# Reading an Arg–Trp Strand: A Nanobody on a DUF4440 Domain

Trp70 is the most distinctive residue of this site: a large, flat, mostly nonpolar side chain on a β-strand of the target. Beside it sits positively charged Arg68. Helix residues, among them Glu6, Ser10, Arg21 and Leu24, border one side, and Ser92, Glu99 and Leu101 lie on nearby strands. The site therefore presents both an oily surface and charge.

The target is a DUF4440 domain-containing protein from Psychromicrobium lacuslunae.

Target sequence: MSAVVERFLSAFVSGTEAAQRAELLREVLLPEAIIVRTCGQQPAIYSVEEFIAPRIELLSSGRFENFREWLVSSQIEVFGDIAQAWCRYSKSWTEAGEEHLEHGMKTVHLIRTGDEWRISAMAWDDERSGLKIPDFQPRDPAIA

The binder is a nanobody, numbered sequentially along the chain shown rather than by an antibody scheme.

Starting binder sequence: EVQLVESGGGLVQAGGSLRLSCVASGITLENNLNAWYRQPPGNERDWVATIIGKIIDYADSVKGRFTVSRDNAKNTLYLQMNSLEPEDTATYYCWDNENVIWGQGTLVTVSS

Folding the sequences together gives this model.
């Protein structure tokens, strides 16, 4: 399950490879998946291609150097062919000669189709003034 | 043939130190995002440390005790672990983002 989220996050790389890496997004997202960004603003709701196209443009623009994202931790609940993941992630890049390192949370809904798990929905928000990632502690296997 | 191979795990007393190595073959680690993760027994994989270019970041639980580094001439990622605690007991994995590949893991056991 975390492998799907890890593959999703690995797709966000800056440079000439941005468009090719975006194929990983199409592999892990259902075609009808809904992606939502909040990040301190009105929710922006995307279809898969509405999410991908502007990110390819931005990441291939030369504005960001060494853009990368990675999974920090996840809490995953599975029942039959449905799952949810509560994920802490990080991202870094260089812009105008300045280094950036930011952290955020993603909520991810997954369904199994055939032998594969794919993302049916996700939303994310990032740390900002007045919003800190909750203390993420390991816990016993239990229904959250 | 592309692979990452971790080594250096073992049994160590609390307060002790270990140095883990991750040797890459078939790929070059320089300029990649590389990371260490660990999987405690019966739990999900947790992030430990990331290195990409000049950026290095650590999980709060290991800051000040663990140091990630990379030797590009040897194509090897390292994790120096000091002041080990029983909570550090886990299988440690290295990760290469550009090739979407994990190592097989090396077990670290910290006894009290």
């Amino acid at each position: 399950m975390s492998a799907v989220v890890e593959r999703f996050l690995s797709a966000f790389v800056s440079g000439t490879e941005a468009a090719q890496r975006a194929e990983l997004l199409r592999e892990v997202l259902l075609p009808e998946a809904i992606i939502v960004r909040t990040c301190g603003q009105q929710p922006a709701i995307y279809s898969v291609e509405e999410f991908i196209a502007p990110r390819i443009e931005l990441l291939s623009s030369g504005r960001f150097e060494n853009f990368r994202e990675w999974l920090v931790s996840s809490q995953i609940e599975v029942f039959g062919d449905i799952a949810q993941a509560w994920c802490r992630y990080s991202k870094s890049w260089t812009e105008a000669g300045e280094e950036h390192l930011e952290h955020g949370m993603k909520t991810v809904h997954l369904i199994r189709t055939g032998d594969e798990w794919r993302i049916s929905a996700m939303a994310w928000d990032d740390e900002r003034s007045g919003l800190k990632i909750p203390d993420f502690q390991p816990r016993d296997p239990a229904i959250a | 043939e592309v692979q990452l191979v971790e080594s250096g795990g073992g049994l160590v007393q609390a307060g002790g130190s270990l140095r883990l190595s991750c040797v890459a073959s078939g790929i070059t680690l320089e300029n990649n995002l590389n990371a260490w993760y660990r999987q405690p027994p019966g739990n999900e994989r947790d992030w430990v440390a990331t290195i990409i270019g000049k950026i290095i970041d650590y999980a709060d639980s290991v800051k000040g005790r663990f140091t990630v580094s990379r030797d590009n001439a040897k194509n090897t990622l390292y994790l120096q672990m000091n002041s080990l605690e029983p909570e550090d007991t886990a299988t440690y994995y290295c990760w290469d983002n550009e090739n979407v590949i994990w190592g097989q893991g090396t077990l670290v056991t910290v006894s009290s």

In the starting model, the binder's Trp47 packs on the target's Trp70 and Val72, Lys54 forms a salt bridge with Glu99, and Glu98 forms one with Arg68. Structures and outcomes alike are computed, not measured: each verdict reflects how a structure prediction model rated the interface.

In each question, "the template" is the best design so far.

## CDR2 and CDR3 around the tryptophan

Q: In the template, the binder's Thr50 hydrogen-bonds to and packs on the target's Trp70, while Ile52 packs on Asn66 and Arg68. If T50V and I52P were adopted together, would they be worth keeping for binding purposes?

A: No, predicted binding declines sharply with them, and the template stays. The model no longer places the binder reliably, so there are no new contacts to read. Proline's rigidity may disturb the loop, but the pair cannot be separated.

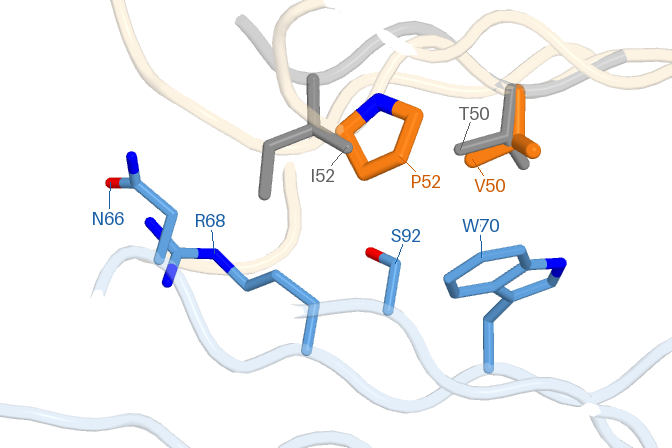
T50V and I52P near the target's Asn66, Arg68, Trp70 and Ser92, with old side chains in gray, new ones in orange and target residues in blue. Each close-up shows one of several predicted models, with close polar atoms joined by dashes; the text counts only contacts that most of the models share.

Q: Thr50 touches Trp70 as before. Asn97 packs on the target's Ser10, and its backbone hydrogen-bonds to Arg21. Is the binder predicted to bind better or worse after T50N and N97D?

A: Much worse, by the prediction, so neither substitution is carried forward. The docked arrangement is again uncertain. Without trustworthy contacts, the fall cannot be explained or assigned to one residue.

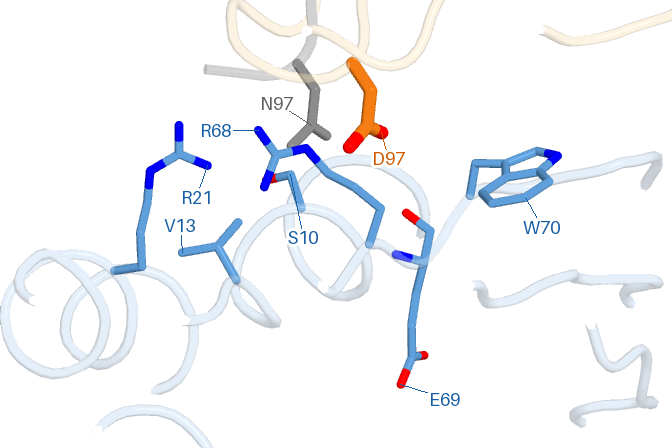
N97D near the target's Ser10, Arg21, Arg68 and Trp70.

Q: Asp57 packs on the target's Leu101, and Val100 only grazes Arg7, Ser10 and Arg21. Predict the direction in which D57A and V100F together shift affinity for the target.

A: Upward; predicted affinity rises, and both substitutions enter the template. Ala57 still packs on Leu101, and Phe100 now packs on Ser10, although the binder's Trp102 loses its contact with Glu6. Removing a charge beside nonpolar Leu101 may help, but the design does not isolate that effect.

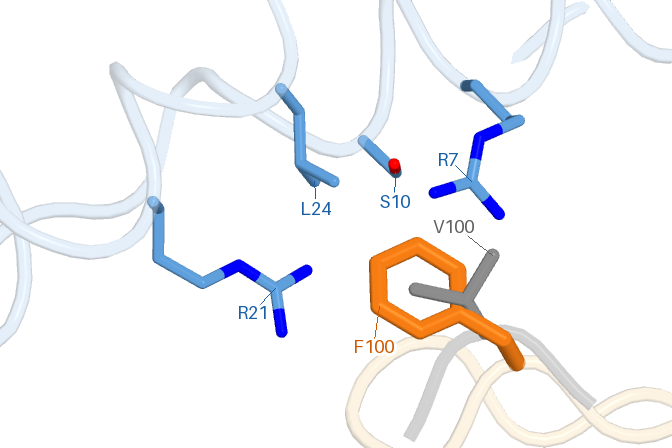
V100F near the target's Arg7, Ser10, Arg21 and Leu24.

## CDR1 residue 33 and the centre of the site

Q: Leu33 packs on the target's Arg68 and Trp70, and Ile52 packs on Asn66, Arg68 and Trp70. If L33G and I52M were adopted, would they be worth keeping?

A: No, binding is predicted to decline greatly, and the template is unchanged. The model gives no dependable placement. Glycine has no side chain with which to cover Trp70, a likely handicap, though I52M may contribute too.

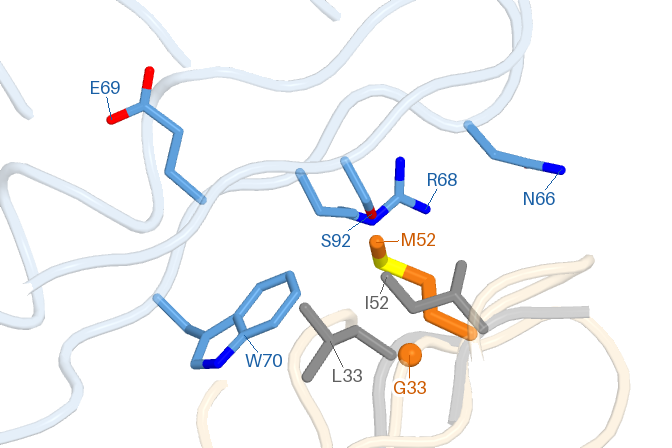
L33G and I52M, laid onto the earlier design's pose, near the target's Asn66, Arg68, Trp70 and Ser92.

Q: Leu33 covers Arg68 and Trp70, and Phe100 packs on the target's Ser10. Is the binder predicted to bind better or worse after L33P and F100I?

A: Far worse, according to the model, and the template stays as it is. No reliable contacts remain to compare. Proline restricts the backbone and may suit this loop poorly, but the result belongs to the pair.

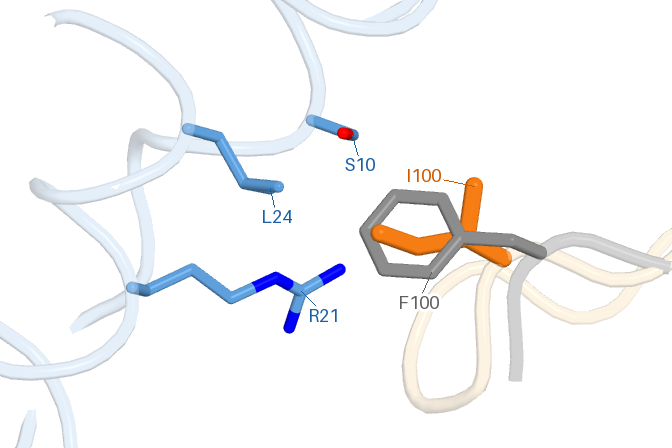
F100I near the target's Ser10, Arg21 and Leu24.

Q: Ile52 packs on Asn66, Arg68 and Trp70, and Asn97 packs on Ser10. Predict the direction in which I52Y and N97K shift affinity.

A: Downward; predicted affinity drops by a large amount, and neither substitution is kept. The binding arrangement is not resolved. Lys97 would add positive charge in a region that already holds the target's Arg21 and Arg68, a possible reason for the fall.

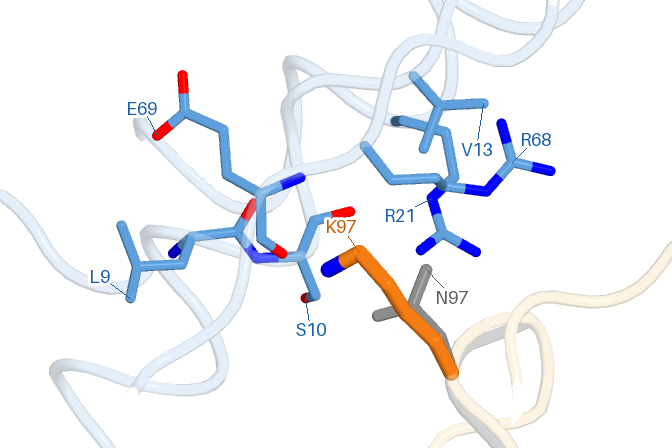
N97K, laid onto the earlier design's pose, near the target's Ser10, Arg21, Arg68 and Glu69.

Q: Leu33 packs on Arg68 and Trp70, and Asn97 packs on Ser10. If L33F and N97Q were adopted, would they be worth keeping?

A: Yes, predicted binding improves with them, and both join the template. Phe33 keeps both contacts. Gln97 still packs on Ser10, and its side chain now hydrogen-bonds to Arg68 and to the backbone of Glu69. Thr50 loses its contacts with Trp70, and Glu98 loses its backbone bond to Arg21. Glutamine's longer side chain probably helps it reach these partners, though the gain belongs to the pair.

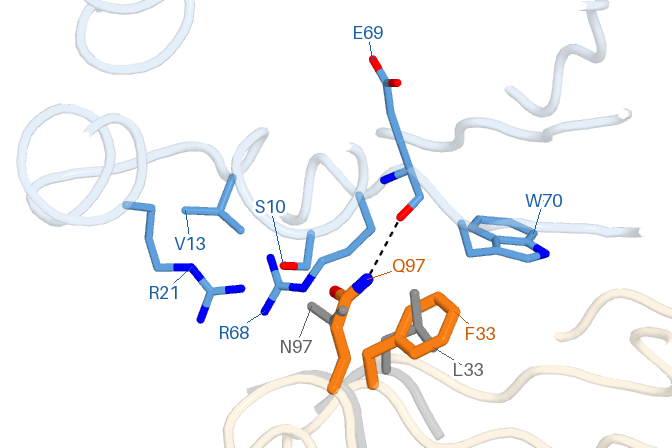
L33F and N97Q near the target's Ser10, Arg68, Glu69 and Trp70.

Q: Phe33 packs on Arg68 and Trp70, while Thr50 now scarcely meets Trp70. Is the binder predicted to bind better or worse after F33M and T50V?

A: Neither; predicted binding should be similar, and the template keeps Phe33 and Thr50. Met33 touches the same two residues, and Val50 packs on Trp70. Methionine is also large and nonpolar, which may be why it substitutes so evenly.

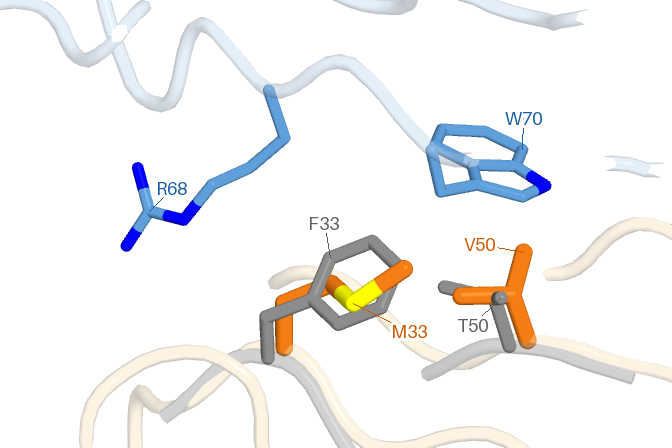
F33M and T50V near the target's Arg68 and Trp70.

Q: Phe33 covers Arg68 and Trp70, and Phe100 now packs on the target's Glu6 and Arg7. Predict the direction in which F33W and F100Y shift affinity.

A: Downward; the predicted drop is large, and the template is retained. The model does not settle on a placement. Tryptophan's extra bulk may be hard to fit at position 33, but tyrosine's added hydroxyl arrives at the same time.

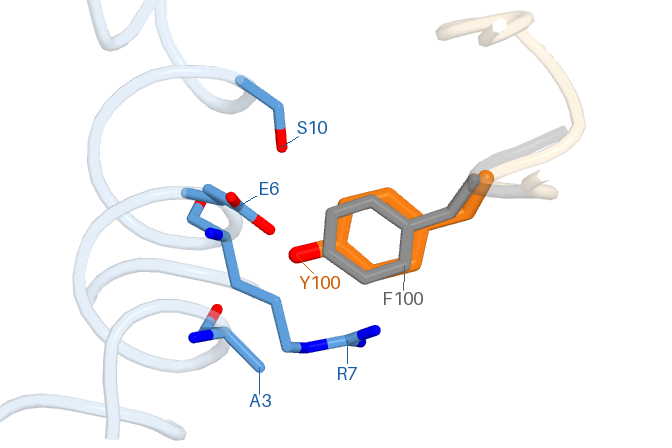
F100Y, laid onto the earlier design's pose, near the target's Glu6, Arg7 and Ser10.

Q: Phe33 packs on Arg68 and Trp70. Gln97 packs on Ser10 and hydrogen-bonds to Arg68 and to the backbone of Glu69. If F33T and Q97F were adopted, would they be worth keeping?

A: No, predicted binding declines severely, and neither is carried forward. Thr33 hydrogen-bonds to and packs on Arg68 but leaves Trp70. Phe97 packs on Ser10, Val13 and Arg68 without Gln97's hydrogen bonds. Thr50 regains Trp70 and Phe100 regains Ser10, while Ile55 loses Ser92. Giving up polar partners at 97 is a plausible cost, not an isolated one.

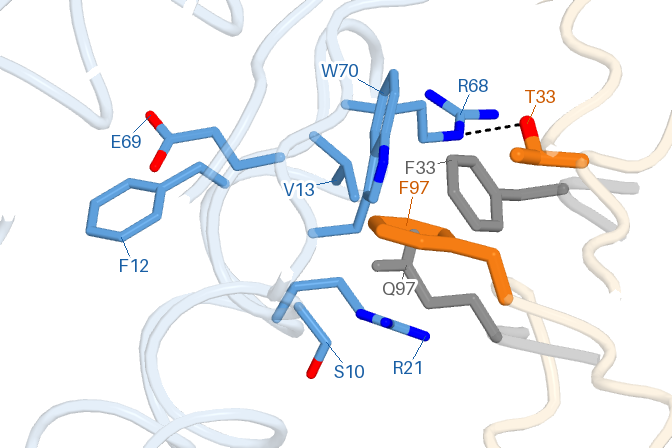
F33T and Q97F near the target's Ser10, Val13, Arg68 and Trp70.

## CDR2 towards the outer strands

Q: Ile52 packs on the target's Arg68, and Ile55 packs on Ser92, Trp93 and Glu99. Is the binder predicted to bind better or worse after I52K and I55W?

A: Worse, by the prediction, so the template stands. Lys52 places like charge near Arg68. Trp55 reaches Trp70 and keeps Ser92 but gives up Trp93 and Glu99, which may explain part of the predicted loss. Gln97 gains a hydrogen bond to Ser10, and the binder's Asp60 is no longer close to the target's like-charged Asp135.

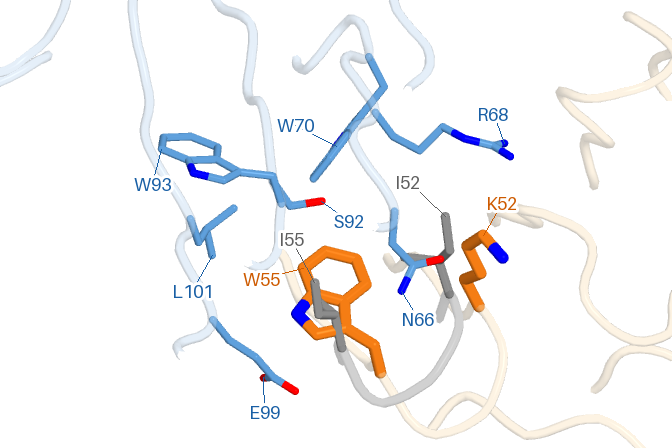
I52K and I55W near the target's Arg68, Trp70, Ser92, Trp93 and Glu99.

Q: Ile52 packs on Arg68, and Phe100 packs on Glu6 and Arg7. Predict the direction in which I52R and F100L shift affinity.

A: Neither direction; predicted affinity is about unchanged, and the template remains. Arg52 packs on Asn66 and Arg68 and hydrogen-bonds to Asn66's backbone, despite its like charge near Arg68. Leu100 moves to Leu24. Tyr37 and Trp95 gain hydrogen bonds to the target's Glu6, while Ile55 loses Ser92 and Glu99. Gains and losses may roughly cancel.

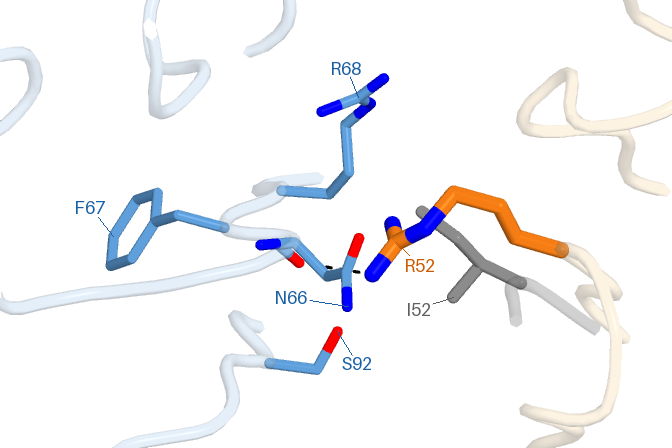
I52R near the target's Asn66, Phe67, Arg68 and Ser92.

Q: Phe33 packs on Arg68 and Trp70, and Ala57 packs on Leu101. If F33L and A57Q were adopted, would they be worth keeping?

A: No, binding is predicted to fall far below the template, which is kept. Leu33 retains only Trp70. Gln57 still packs on Leu101 and hydrogen-bonds to the target's Ser90 and His103, and Thr50 regains both contacts with Trp70. These contacts do not explain so large a fall.

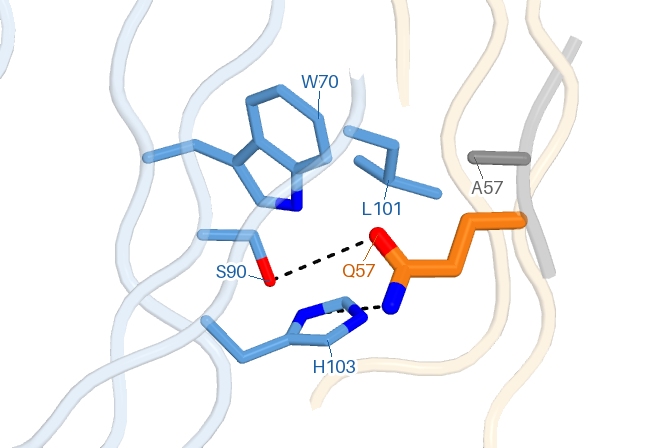
A57Q near the target's Trp70, Ser90, Leu101 and His103.

Q: Ile52 packs on Arg68, and Phe100 packs on Glu6 and Arg7. Is the binder predicted to bind better or worse after I52V and F100W?

A: Neither; the prediction is similar, and the template does not change. Val52 packs on Asn66 and Arg68, while Trp100 covers Glu6, Arg7 and Ser10. The binder's Arg45 gains a salt bridge with Glu6, and Thr50 packs on Trp70. Both swaps preserve largely nonpolar character, which may explain the small effect.

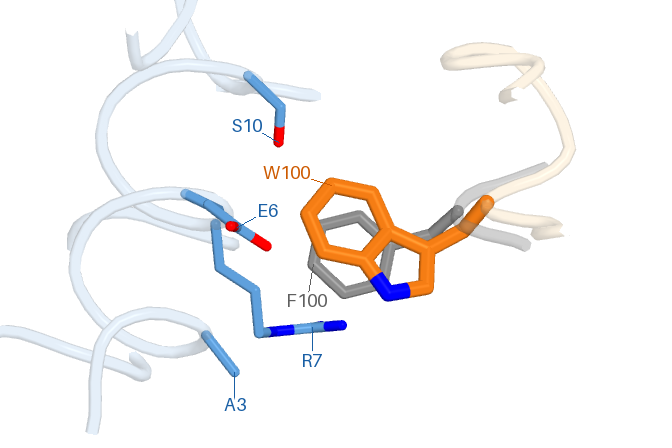
F100W near the target's Glu6, Arg7 and Ser10.

## CDR3 beside the target's helices

Q: Glu98 forms a salt bridge with Arg68, and Phe100 packs on Glu6 and Arg7. Predict the direction in which E98D and F100I shift affinity.

A: Upward; predicted affinity rises, and both substitutions enter the template. Asp98 keeps the salt bridge, and its backbone hydrogen-bonds to Arg21, as does Gln97's. Ile100 leaves Glu6 and Arg7 for Leu24. A nonpolar side chain against Leu24 is a sensible match, but the pair shares the credit.

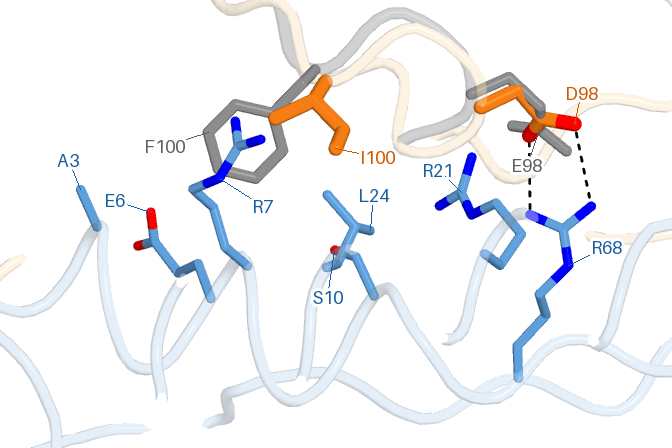
E98D and F100I near the target's Glu6, Arg7, Arg21, Leu24 and Arg68.

Q: Gln97 packs on Ser10 and hydrogen-bonds to Arg21, Arg68 and Glu69. Asp98 pairs with Arg68 and bonds to Arg21 through its backbone. If Q97E and D98E were adopted, would they be worth keeping?

A: No, predicted binding declines greatly, and the template is unchanged. The complex is not placed with confidence. Glu98 served in earlier templates, so suspicion leans towards the new charge at 97, without proof.

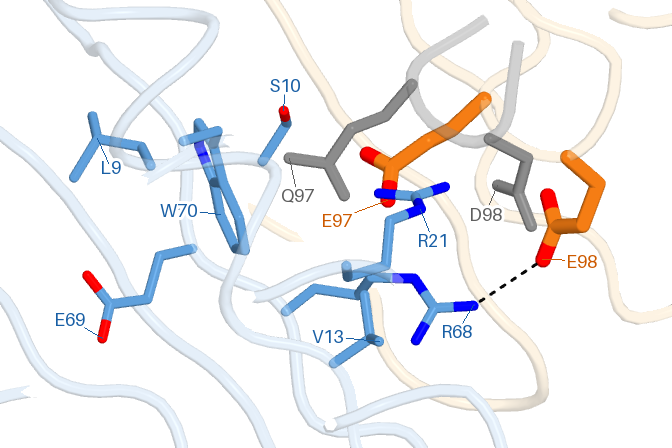
Q97E and D98E near the target's Ser10, Arg21, Arg68 and Glu69.

Q: Ile52 packs on Asn66 and Arg68, and Ile100 packs on Leu24. Is the binder predicted to bind better or worse after I52T and I100W?

A: Neither; predicted binding should be similar, and the template stays. Thr52 hydrogen-bonds to Asn66, and Trp100 returns to Glu6 and Arg7. Tyr37 and Trp95 gain contacts with Glu6, but residues 97 and 98 lose their backbone bonds to Arg21. The exchange may simply balance.

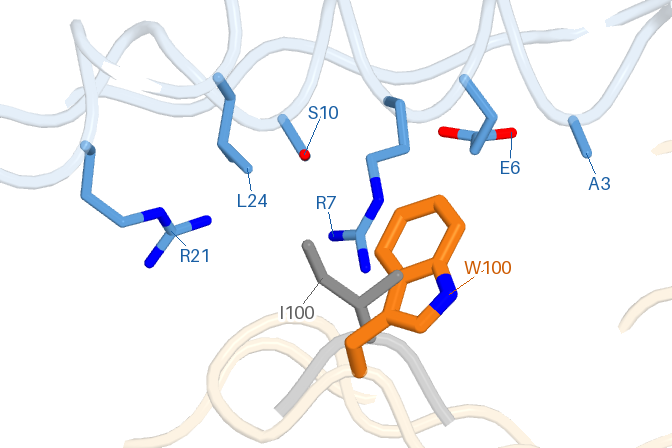
I100W near the target's Glu6, Arg7, Arg21 and Leu24.

Q: Phe33 packs on Arg68 and Trp70, and Asp98 forms a salt bridge with Arg68 and a backbone hydrogen bond to Arg21. Predict the direction in which F33L and D98R shift affinity.

A: Downward; predicted affinity drops, and neither substitution is adopted. Leu33 keeps both contacts. Arg98 keeps the bond to Arg21 but trades Arg68 for a salt bridge with the target's Glu17. Gln97 swaps its Arg68 hydrogen bond for one to Ser10, Thr50 and Ile52 gain Trp70, and Ile55 loses Trp93. Losing the acid that answers Arg68 is a likely cost.

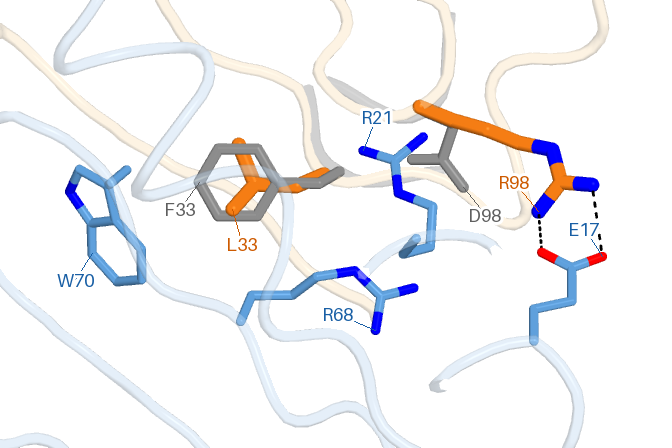
F33L and D98R near the target's Glu17, Arg21, Arg68 and Trp70.

## The best design

The overall best is the template formed by E98D and F100I. Relative to the start it carries L33F, D57A, N97Q, E98D and V100I, and its predicted binding is far better.

Final binder sequence: EVQLVESGGGLVQAGGSLRLSCVASGITLENNFNAWYRQPPGNERDWVATIIGKIIAYADSVKGRFTVSRDNAKNTLYLQMNSLEPEDTATYYCWDQDNIIWGQGTLVTVSS

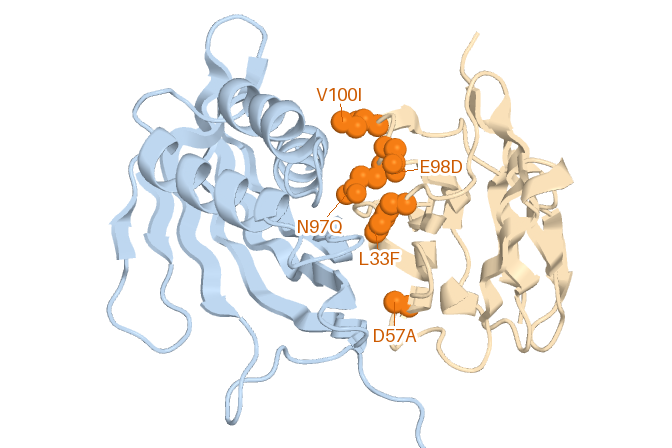
The whole final complex, with the target in pale blue, the binder in pale orange and the side chains that differ from the start as orange spheres.

## What this target wants from a binder

The predictions favor a large nonpolar side chain at position 33, over Arg68 and Trp70. Phenylalanine is in the best design and methionine appears comparable; glycine, proline, threonine and tryptophan all occur in pairs that fall sharply.

At 97, they favor glutamine, which is neutral and able to hydrogen-bond. Aspartate, lysine, glutamate and phenylalanine there all accompany large losses, though never alone. At 98, they favor an acid to pair with Arg68; arginine accompanies a decline.

Position 100 is more permissive. Isoleucine is in the best design, while leucine and tryptophan appear in near-neutral pairs. Position 52 also tolerates variety: valine, threonine and even arginine pass without much change, but proline, methionine, tyrosine and lysine appear in losing pairs.

At 57, small, uncharged alanine is the favored choice beside Leu101. Ile55 and the unchanged framework residue Trp47 also support the modelled interface. Because every design changes two residues at once, these are preferences to test singly, not settled rules.